Substitutions in an 87-Residue Minibinder against a Bacterial TNase-like Domain-Containing Protein

The target was a TNase-like domain-containing protein from Bacteria, and the site considered here is strongly basic. Lysines K56, K63 and K67 line a helix beside L60, K14 and R37 lie on strands, and R49 and R51 project from a loop that also holds T50. Small apolar or neutral patches, notably V16 and T20, sit among these charges. A binder must therefore answer dense positive charge while still burying some greasy surface. These structures and binding outcomes were all computed from predicted interfaces; none has been measured.

Target sequence: MSYKYEYTNCKVKKIVDGDTIDIDIDLGFDCWLHNQRIRLAGIDTPESRTRNIDEKALGLAAKRRLKEVCKGTIKLVSHGRDKYGRILGTIFTPEGTDICFLLIEEGHAVEYHGGTKKIWA

Starting binder sequence: QYIQDGNIFMDRDGGDFDIYYRDLNGKPQHVSILPFEGVKTLEDMAKFIKENAKLSLAEQRAVLIDYGFEEDEDEYKALLVIFKLLQ

Computed backbone of the complex, before any changes:
């Protein structure tokens, strides 16, 4: 079995960057994991915290877009942890929209599975 | 690895800078900051904090905005407190 668990009741706490969020995860039985940092699976977005003016603008745009679509309640599909120990996950709106795919489709993100990152600007 | 100023401890376990400090009211606080341009090691972050703590508040705000921190973010607010603690 691939490492894939679904958590349908997650509360968005913070958009950290265009590919990183903090959430509270409902485990059931009145048990929650609070303030869990999620790296969005399979994507890379431009760096928002940079003095490269063009990349910063792209990164802040990606972050702003994520803030617009990723709020309130979301579904997390966990793919385990990455080599840095972060939770690697795909996230969905309650309506079923794959937010990771949406960011790629809108040009805010590129597919990424490790290796050399895109040079955005 | 850390800034030793009595009230500030910084560590990097995994991908983020974890900074533990007591705010201006003495309340313990924690902030987790992703590495950013030019600030990739604990030494980089310690230098960033030390150098910017010498600036005026207006200059500190301008530097953080220039780096892409947003004024409503926990990291922005936390860094301004940390700069103040080192003055």
């Amino acid at each position: 079995m691939s490492y894939k668990y679904e958590y349908t009741n997650c509360k968005v706490k913070k958009i950290v960057d265009g590919d990183t969020i903090d959430i509270d995860i409902d485990l059931g039985f009145d048990c929650w994991l609070h303030n869990q940092r999620i790296r969005l699976a399979g994507i890379d977005t431009p760096e928002s915290r940079t003095r490269n003016i063009d990349e910063k603008a792209l990164g802040l745009a990606a972050k702003r877009r994520l803030k617009e679509v990723c709020k309130g309640t979301i579904k997390l599909v966990s793919h385990g942890r990455d080599k840095y120990g972060r939770i690697l996950g795909t996230i969905f709106t309650p309506e079923g929209t794959d937010i990771c795919f949406l960011l790629i489709e809108e040009g805010h993100a590129v597919e990424y599975h490790g290796g050399t990152k895109k040079i955005w600007a | 690895q850390y800034i030793q100023d009595g009230n500030i401890f910084m560590d990097r376990d995994g991908g983020d800078f974890d900074i533990y400090y007591r705010d201006l009211n003495g309340k313990p606080q924690h902030v987790s900051i992703l590495p950013f341009e030019g600030v990739k090691t604990l030494e980089d972050m310690a230098k960033f904090i030390k150098e910017n703590a010498k600036l005026s508040l207006a200059e500190q705000r301008a530097v953080l905005i220039d780096y892409g921190f947003e004024e409503d973010e926990d990291e922005y607010k936390a860094l301004l407190v940390i700069f103040k603690l080192l003055q």

The starting binder was the first reference. Each design below was compared with the reference current at that point, and a design replaced it only where stated.

Design 1. With the reference as the baseline, L34I, D66N and E73T together were predicted to lower affinity for the target by a large margin. In the reference, loop residue L34 packed against target V16. D66, on the binder's second helix, packed on R51, formed a salt bridge with K56 and bonded to K56 through its backbone. Loop residue E73 formed salt bridges with R49 and K63. The variant could not be placed reliably, so its contacts are unknown. Removing negative charge at 66 and 73 probably hurt, though the substitutions were not separated.

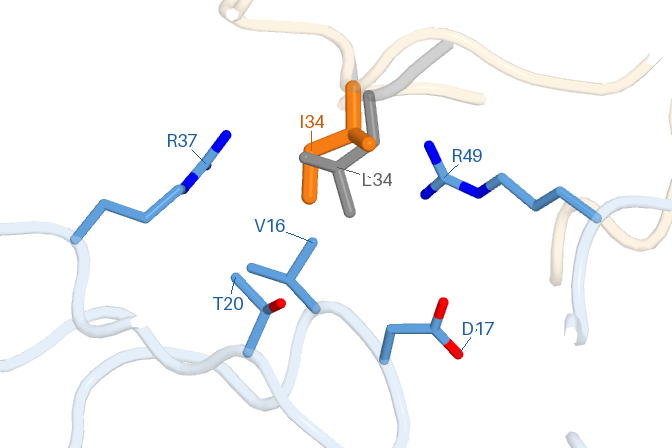
Close-up of L34I near target residues V16, D17, T20, R37 and R49, with the old side chain gray, the new one orange and the target's residues blue. Each close-up shows one of several predicted models, with close polar atoms joined by dashes; the description keeps to bonds found in a majority of the models.

Design 2. The substitutions G14H, S32Q and D66W left the binder a much weaker one, by prediction. G14, in a loop, had only marginal contact with target Y84, and S32, on a strand, had similarly slight contact with R37. D66 was the substantial contact, holding K56 and packing on R51. No trustworthy placement emerged for the variant. Tryptophan is bulky and uncharged, so it probably could not replace the acid beside K56, but the other changes may have contributed.

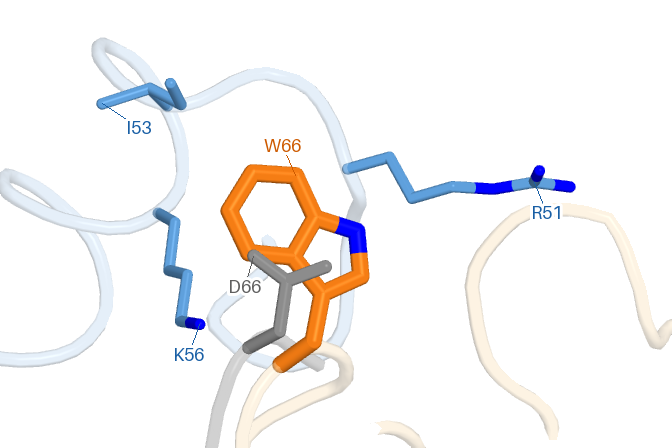
Close-up of D66W with target residues R51, I53 and K56.

Design 3. Modeling suggested that, upon D66E and G68Q, the binder lost a great deal of affinity for the target. D66E kept the negative charge that had faced K56. G68, in the loop after the second helix, lay at the edge of S48, R49, K56 and L60 with no side chain of its own. The new contacts could not be determined with confidence. Glutamine may have crowded this close-fitting spot, although the pairing leaves the cause open.

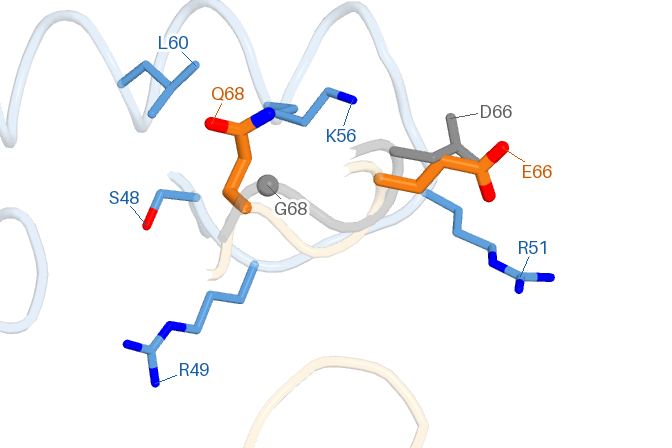
Close-up of G68Q and D66E with target residues S48, R49, R51, K56 and L60.

Design 4. The variant with E37D and E73D, modelled in complex with the target, was seemingly a stronger binder, and it became the new reference. Loop residue 37 kept its backbone pairing with R49, its packing on T50 and its side-chain hydrogen bond to the backbone of R51. It gave up a hydrogen bond to T50 and packing on R51, but gained a salt bridge with R51. D73 retained the salt bridges of E73 with R49 and K63, while the unchanged D74 gained one with K14. The added ionic contacts may explain the gain, which cannot be assigned to either substitution alone.

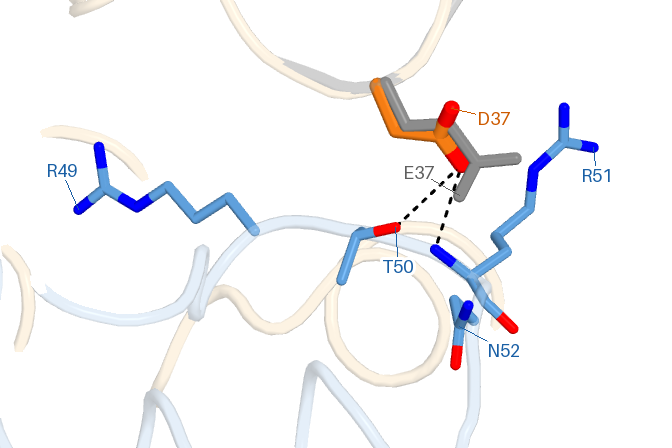
Close-up of E37D with target residues R49, T50, R51 and N52.

Design 5. Once Y20D and K47A were introduced, binding to the target was expected to stay level with the reference, which was retained. Y20 lies on a strand and K47 on the first helix of the binder. Neither residue had a steady target contact before or after substitution. The result is consistent with both positions lying outside the working interface, where even a change of charge had little predicted effect.

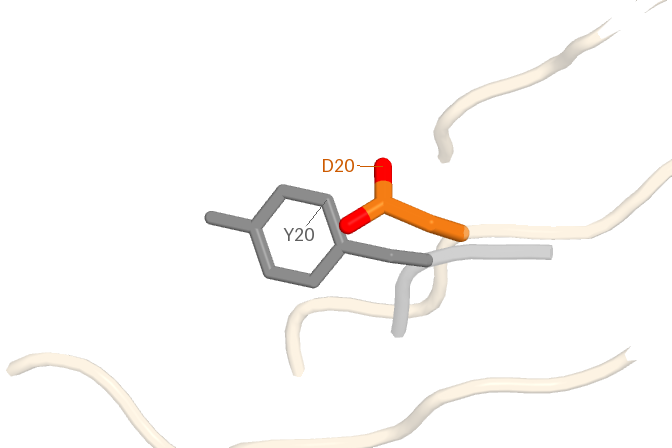
Close-up of Y20D, where no target residue is close enough to be drawn.

Design 6. With the reference as the baseline, D16Q and L34I together were predicted to keep affinity for the target about the same, and neither was carried forward. Loop residue D16 had formed a salt bridge with R37; Q16 replaced it with a hydrogen bond. I34 packed on V16 and T20 just as L34 had. A neutral polar side chain can still engage an arginine, and isoleucine is about as large and greasy as leucine, which probably accounts for the small effect.

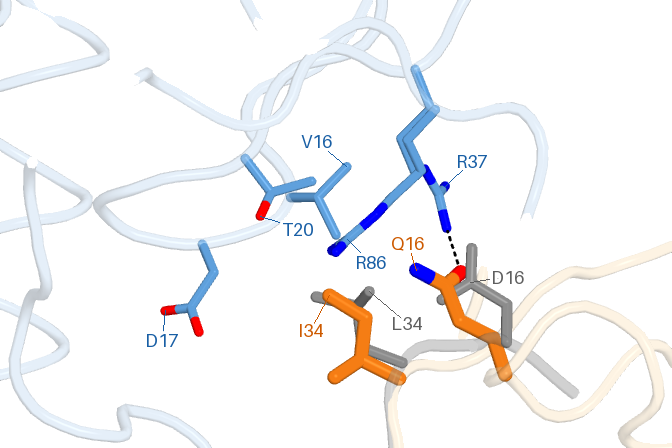
Close-up of L34I and D16Q with target residues V16, D17, T20, R37 and R86.

Design 7. The substitutions E70D, D73E and D74N left the binder a far weaker one, according to the prediction. Loop residue E70 had packed on L60 and bridged K63 and K67; D70 held none of these. E73 kept the salt bridges with R49 and K63, but N74, at the start of the third helix, lost contact with K14. Elsewhere, D37 and Y67 lost polar contacts with R51, and D72 lost its salt bridge with K67. New contacts from G14 to Y84 and from D66 to R51 did not compensate. Aspartate is shorter than glutamate and probably fell short at position 70.

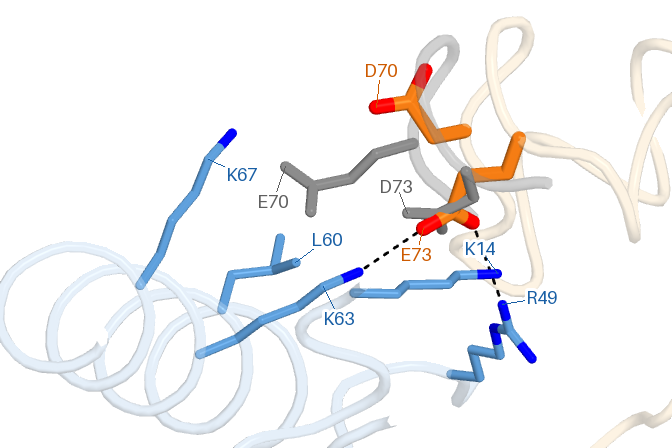
Close-up of D73E and E70D with target residues K14, R49, L60, K63 and K67.

Design 8. Modeling suggested that, upon D16N and E70M, the binder lost affinity for the target. N16 exchanged the salt bridge with R37 for a hydrogen bond. M70 still packed on L60 but gave up the salt bridges with K63 and K67, and the unchanged D66 no longer packed on R51. Methionine can supply greasy contact but no charge, so the lysines were probably left unanswered. The contribution of D16N was not isolated.

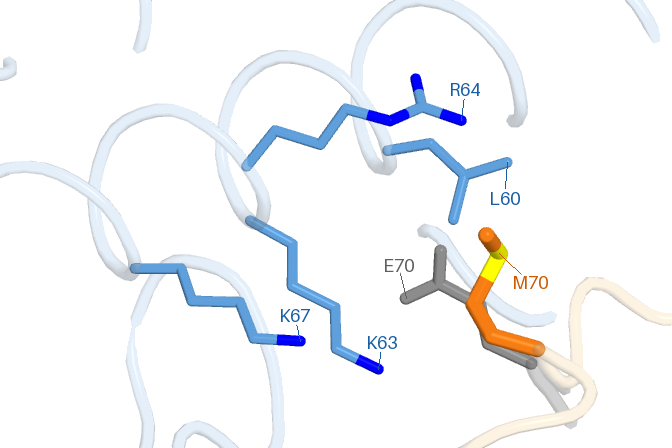
Close-up of E70M with target residues L60, K63, R64 and K67.

Design 9. The variant with F36G and Y67M, modelled in complex with the target, was seemingly a much weaker binder. Loop residue F36 had packed on R49. Y67, on the second helix, had packed on R51, formed a hydrogen bond to it and paired with T50 through the backbone. The model gave no dependable arrangement for the variant. Both substitutions removed an aromatic ring that had covered an arginine, a plausible shared cause of the loss.

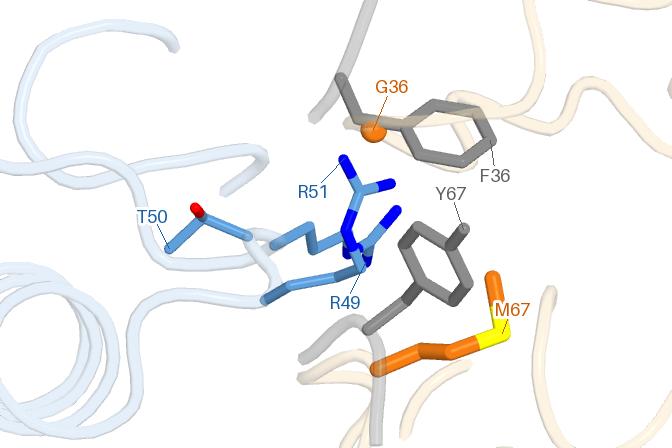
Close-up of Y67M and F36G with target residues R49, T50 and R51.

Design 10. Once R12F and L34Y were introduced, binding to the target was expected to decrease relative to the reference. Loop residue 12 touched nothing on the target in either form. Y34 still packed on V16 but no longer on T20. S32 lost its backbone hydrogen bond to R37, D37 lost its salt bridge with R51, and D66 exchanged packing on R51 for a salt bridge. Tyrosine is larger and more polar than leucine and may have fitted this small patch less well.

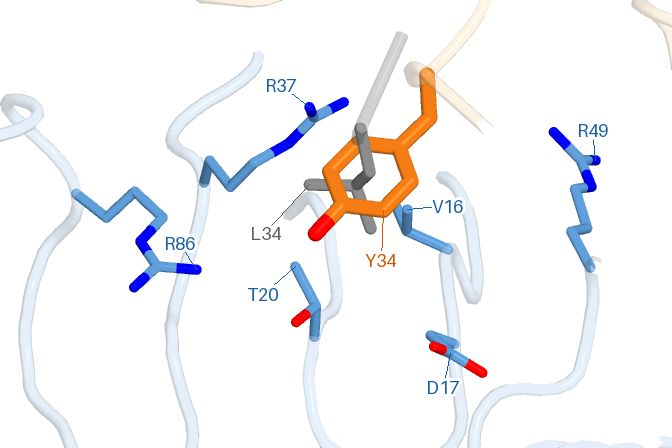
Close-up of L34Y with target residues V16, D17, T20, R37, R49 and R86.

Design 11. With the reference as the baseline, F36Y, E70W and D73T together were predicted to lower affinity for the target severely. F36 had packed on R49, E70 had covered L60 while bridging K63 and K67, and D73 had bridged R49 and K63. What replaced these contacts could not be modelled reliably. F36Y preserved an aromatic ring, whereas the other substitutions removed acids facing basic residues. That loss of charge is the likelier cause, though not an isolated one.

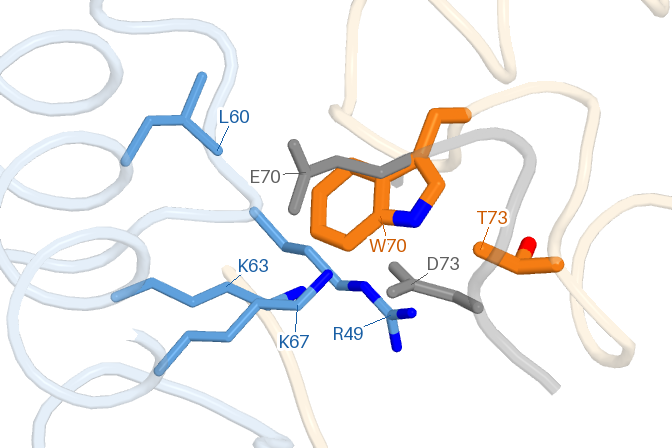
Close-up of E70W and D73T with target residues R49, L60, K63 and K67.

Design 12. The substitutions F36R, D72F and D73N left the binder a far weaker one in the model's estimate. F36 had packed on R49, D72 had formed a salt bridge with K67, and D73 had held R49 and K63. The variant's own interface remained uncertain. Every substitution made the binder less negative, and F36R placed a positive charge near an arginine, so poorer charge matching probably contributed.

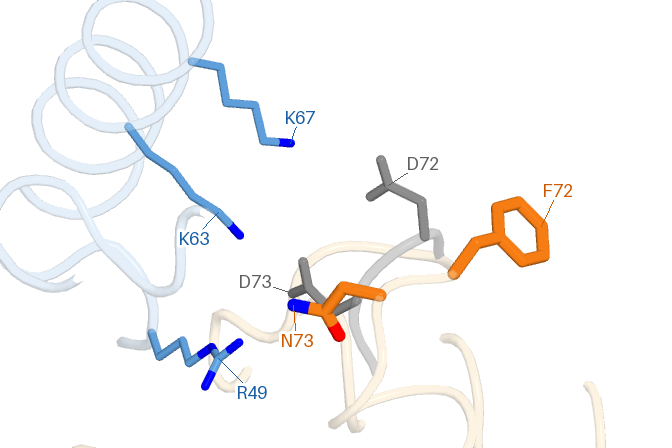
Close-up of D73N and D72F, with the variant laid onto the earlier design's pose, near target residues R49, K63 and K67.

Design 13. Modeling suggested that, upon L34A, G68N and E75G, the binder lost much of its affinity for the target. L34 had packed on V16 and T20, and G68 had skirted S48, R49, T50, K56 and L60. E75, on the third helix, had formed salt bridges with K14, R37 and R49 and packed on R49. No firm structure was available for comparison. Alanine offers less greasy surface and glycine has no side chain to carry charge, so lost contact is a reasonable explanation, with G68N as a further possible cause.

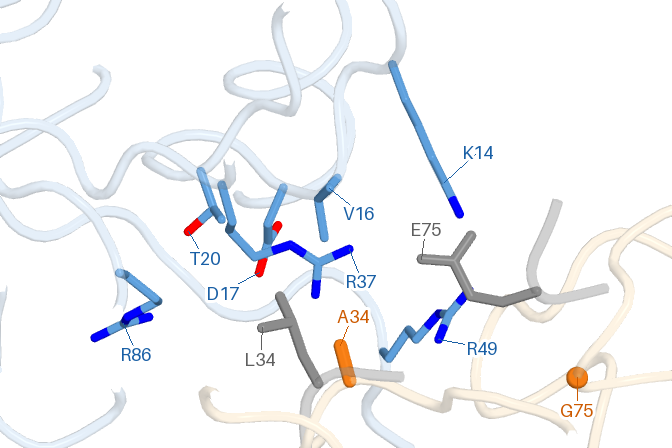
Close-up of L34A and E75G with target residues K14, V16, D17, T20, R37, R49 and R86.

Design 14. The variant with R12M, D13K and D66E, modelled in complex with the target, was seemingly a stronger binder, and all of its substitutions entered the new reference. M12, like R12, made no steady target contact, and K13 lost only the marginal contact of D13 with Y84. E66 kept the packing on R51 and the backbone hydrogen bond to K56. These contacts do not explain the improvement. They show only that glutamate was accommodated at position 66 here, unlike in its earlier pairing with G68Q.

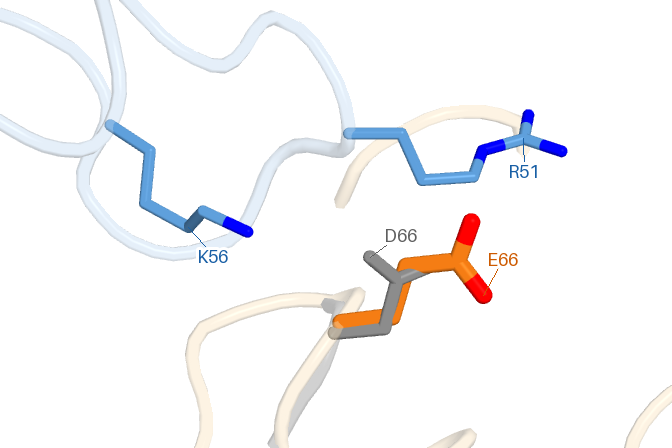
Close-up of D66E with target residues R51 and K56.

Design 15. Once S32V, F36I and F69Y were introduced, binding to the target was expected to decrease greatly relative to the reference. S32 had bonded to R37 through both backbone and side chain; V32 only packed on it. I36 and Y69 still packed on R49. D37 lost its side-chain contacts with R51, and E70 lost its packing on L60, while L34 gained packing on D17 and Y67 on T50. Valine's side chain cannot form hydrogen bonds, which may explain part of the loss.

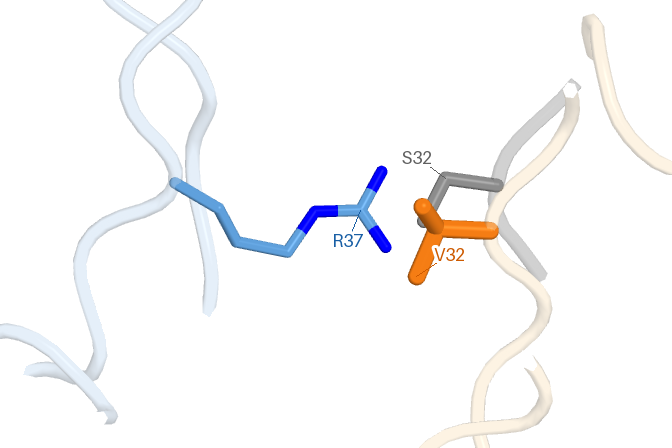
Close-up of S32V with target residue R37.

Design 16. With the reference as the baseline, F69W and E75D together were predicted to lower affinity for the target. W69 continued to pack on R49. D75 kept the salt bridge with K14 but lost both the salt bridge and the packing with R49. D37 also lost its salt bridge with R51, and E70 lost contact with L60 and K63. The shorter acid at 75 probably reached less of the basic surface, although F69W may also have disturbed the fit.

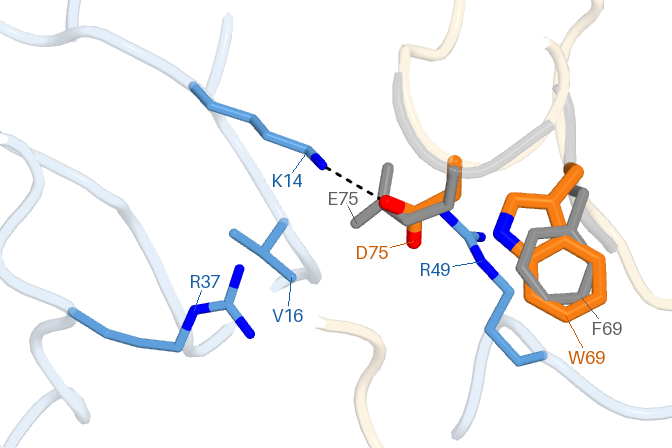
Close-up of E75D and F69W with target residues K14, V16, R37 and R49.

Design 17. The substitutions E70N and D74H left the binder a far weaker one, as predicted. N70 lost the packing on L60 and the salt bridges with K63 and K67, and H74 lost the salt bridge with K14. D73 also released K63, and E75 no longer packed on R49. A new backbone pairing between G15 and Y84 did not offset this. Replacing acids opposite lysines with side chains lacking a firm negative charge probably weakened the match.

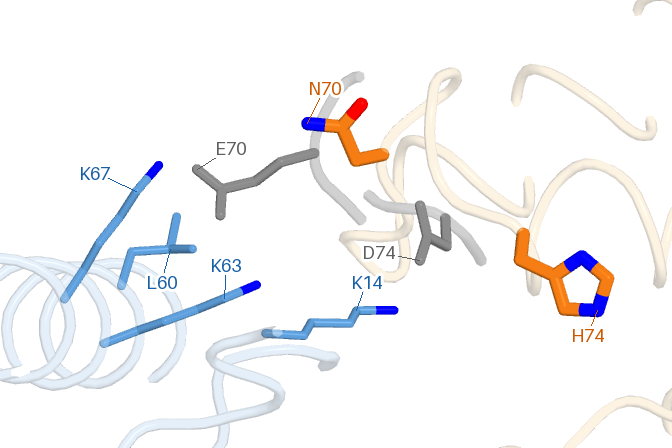
Close-up of E70N and D74H with target residues K14, L60, K63 and K67.

The best design overall was Design 14, which carried E37D, E73D, R12M, D13K and D66E. It was predicted to bind far better than the starting binder, with a confidently modelled interface.

Final binder sequence: QYIQDGNIFMDMKGGDFDIYYRDLNGKPQHVSILPFDGVKTLEDMAKFIKENAKLSLAEQRAVLIEYGFEEDDDEYKALLVIFKLLQ

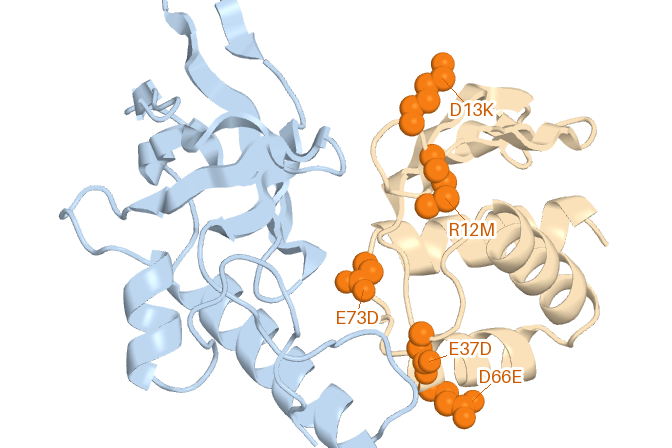
The whole final complex, with the target pale blue, the binder pale orange and the side chains that differ from the start shown as orange spheres.

What this target wants from a binder, as far as the predictions show, is a row of well-placed acids supported by a few aromatic and greasy contacts. Substitutions were always tested in groups, so these preferences remain provisional.

The predictions favor glutamate at 70, where it covers L60 and reaches K63 and K67; aspartate, asparagine, methionine and tryptophan all appeared in weaker designs. They favor an acid at 73 for R49 and K63, aspartate at 74 for K14, and glutamate at 75 for K14 and R49. Aspartate at 37 suits R51, and either acid can serve at 66, depending on its neighbors.

Phenylalanine at 36 and 69 and tyrosine at 67 are favored against R49 and R51. Even replacements that kept packing at 36 or 69 came in weaker combinations. Leucine or isoleucine suits position 34, beside V16 and T20. Serine at 32 and an acid or glutamine at 16 can engage R37, and glycine is the safer choice at 68.

The predictions advise against neutralizing the acids that face lysines and arginines, adding positive charge beside R49, or shortening the glutamates at 70 and 75. Positions 20 and 47 appear freer to vary.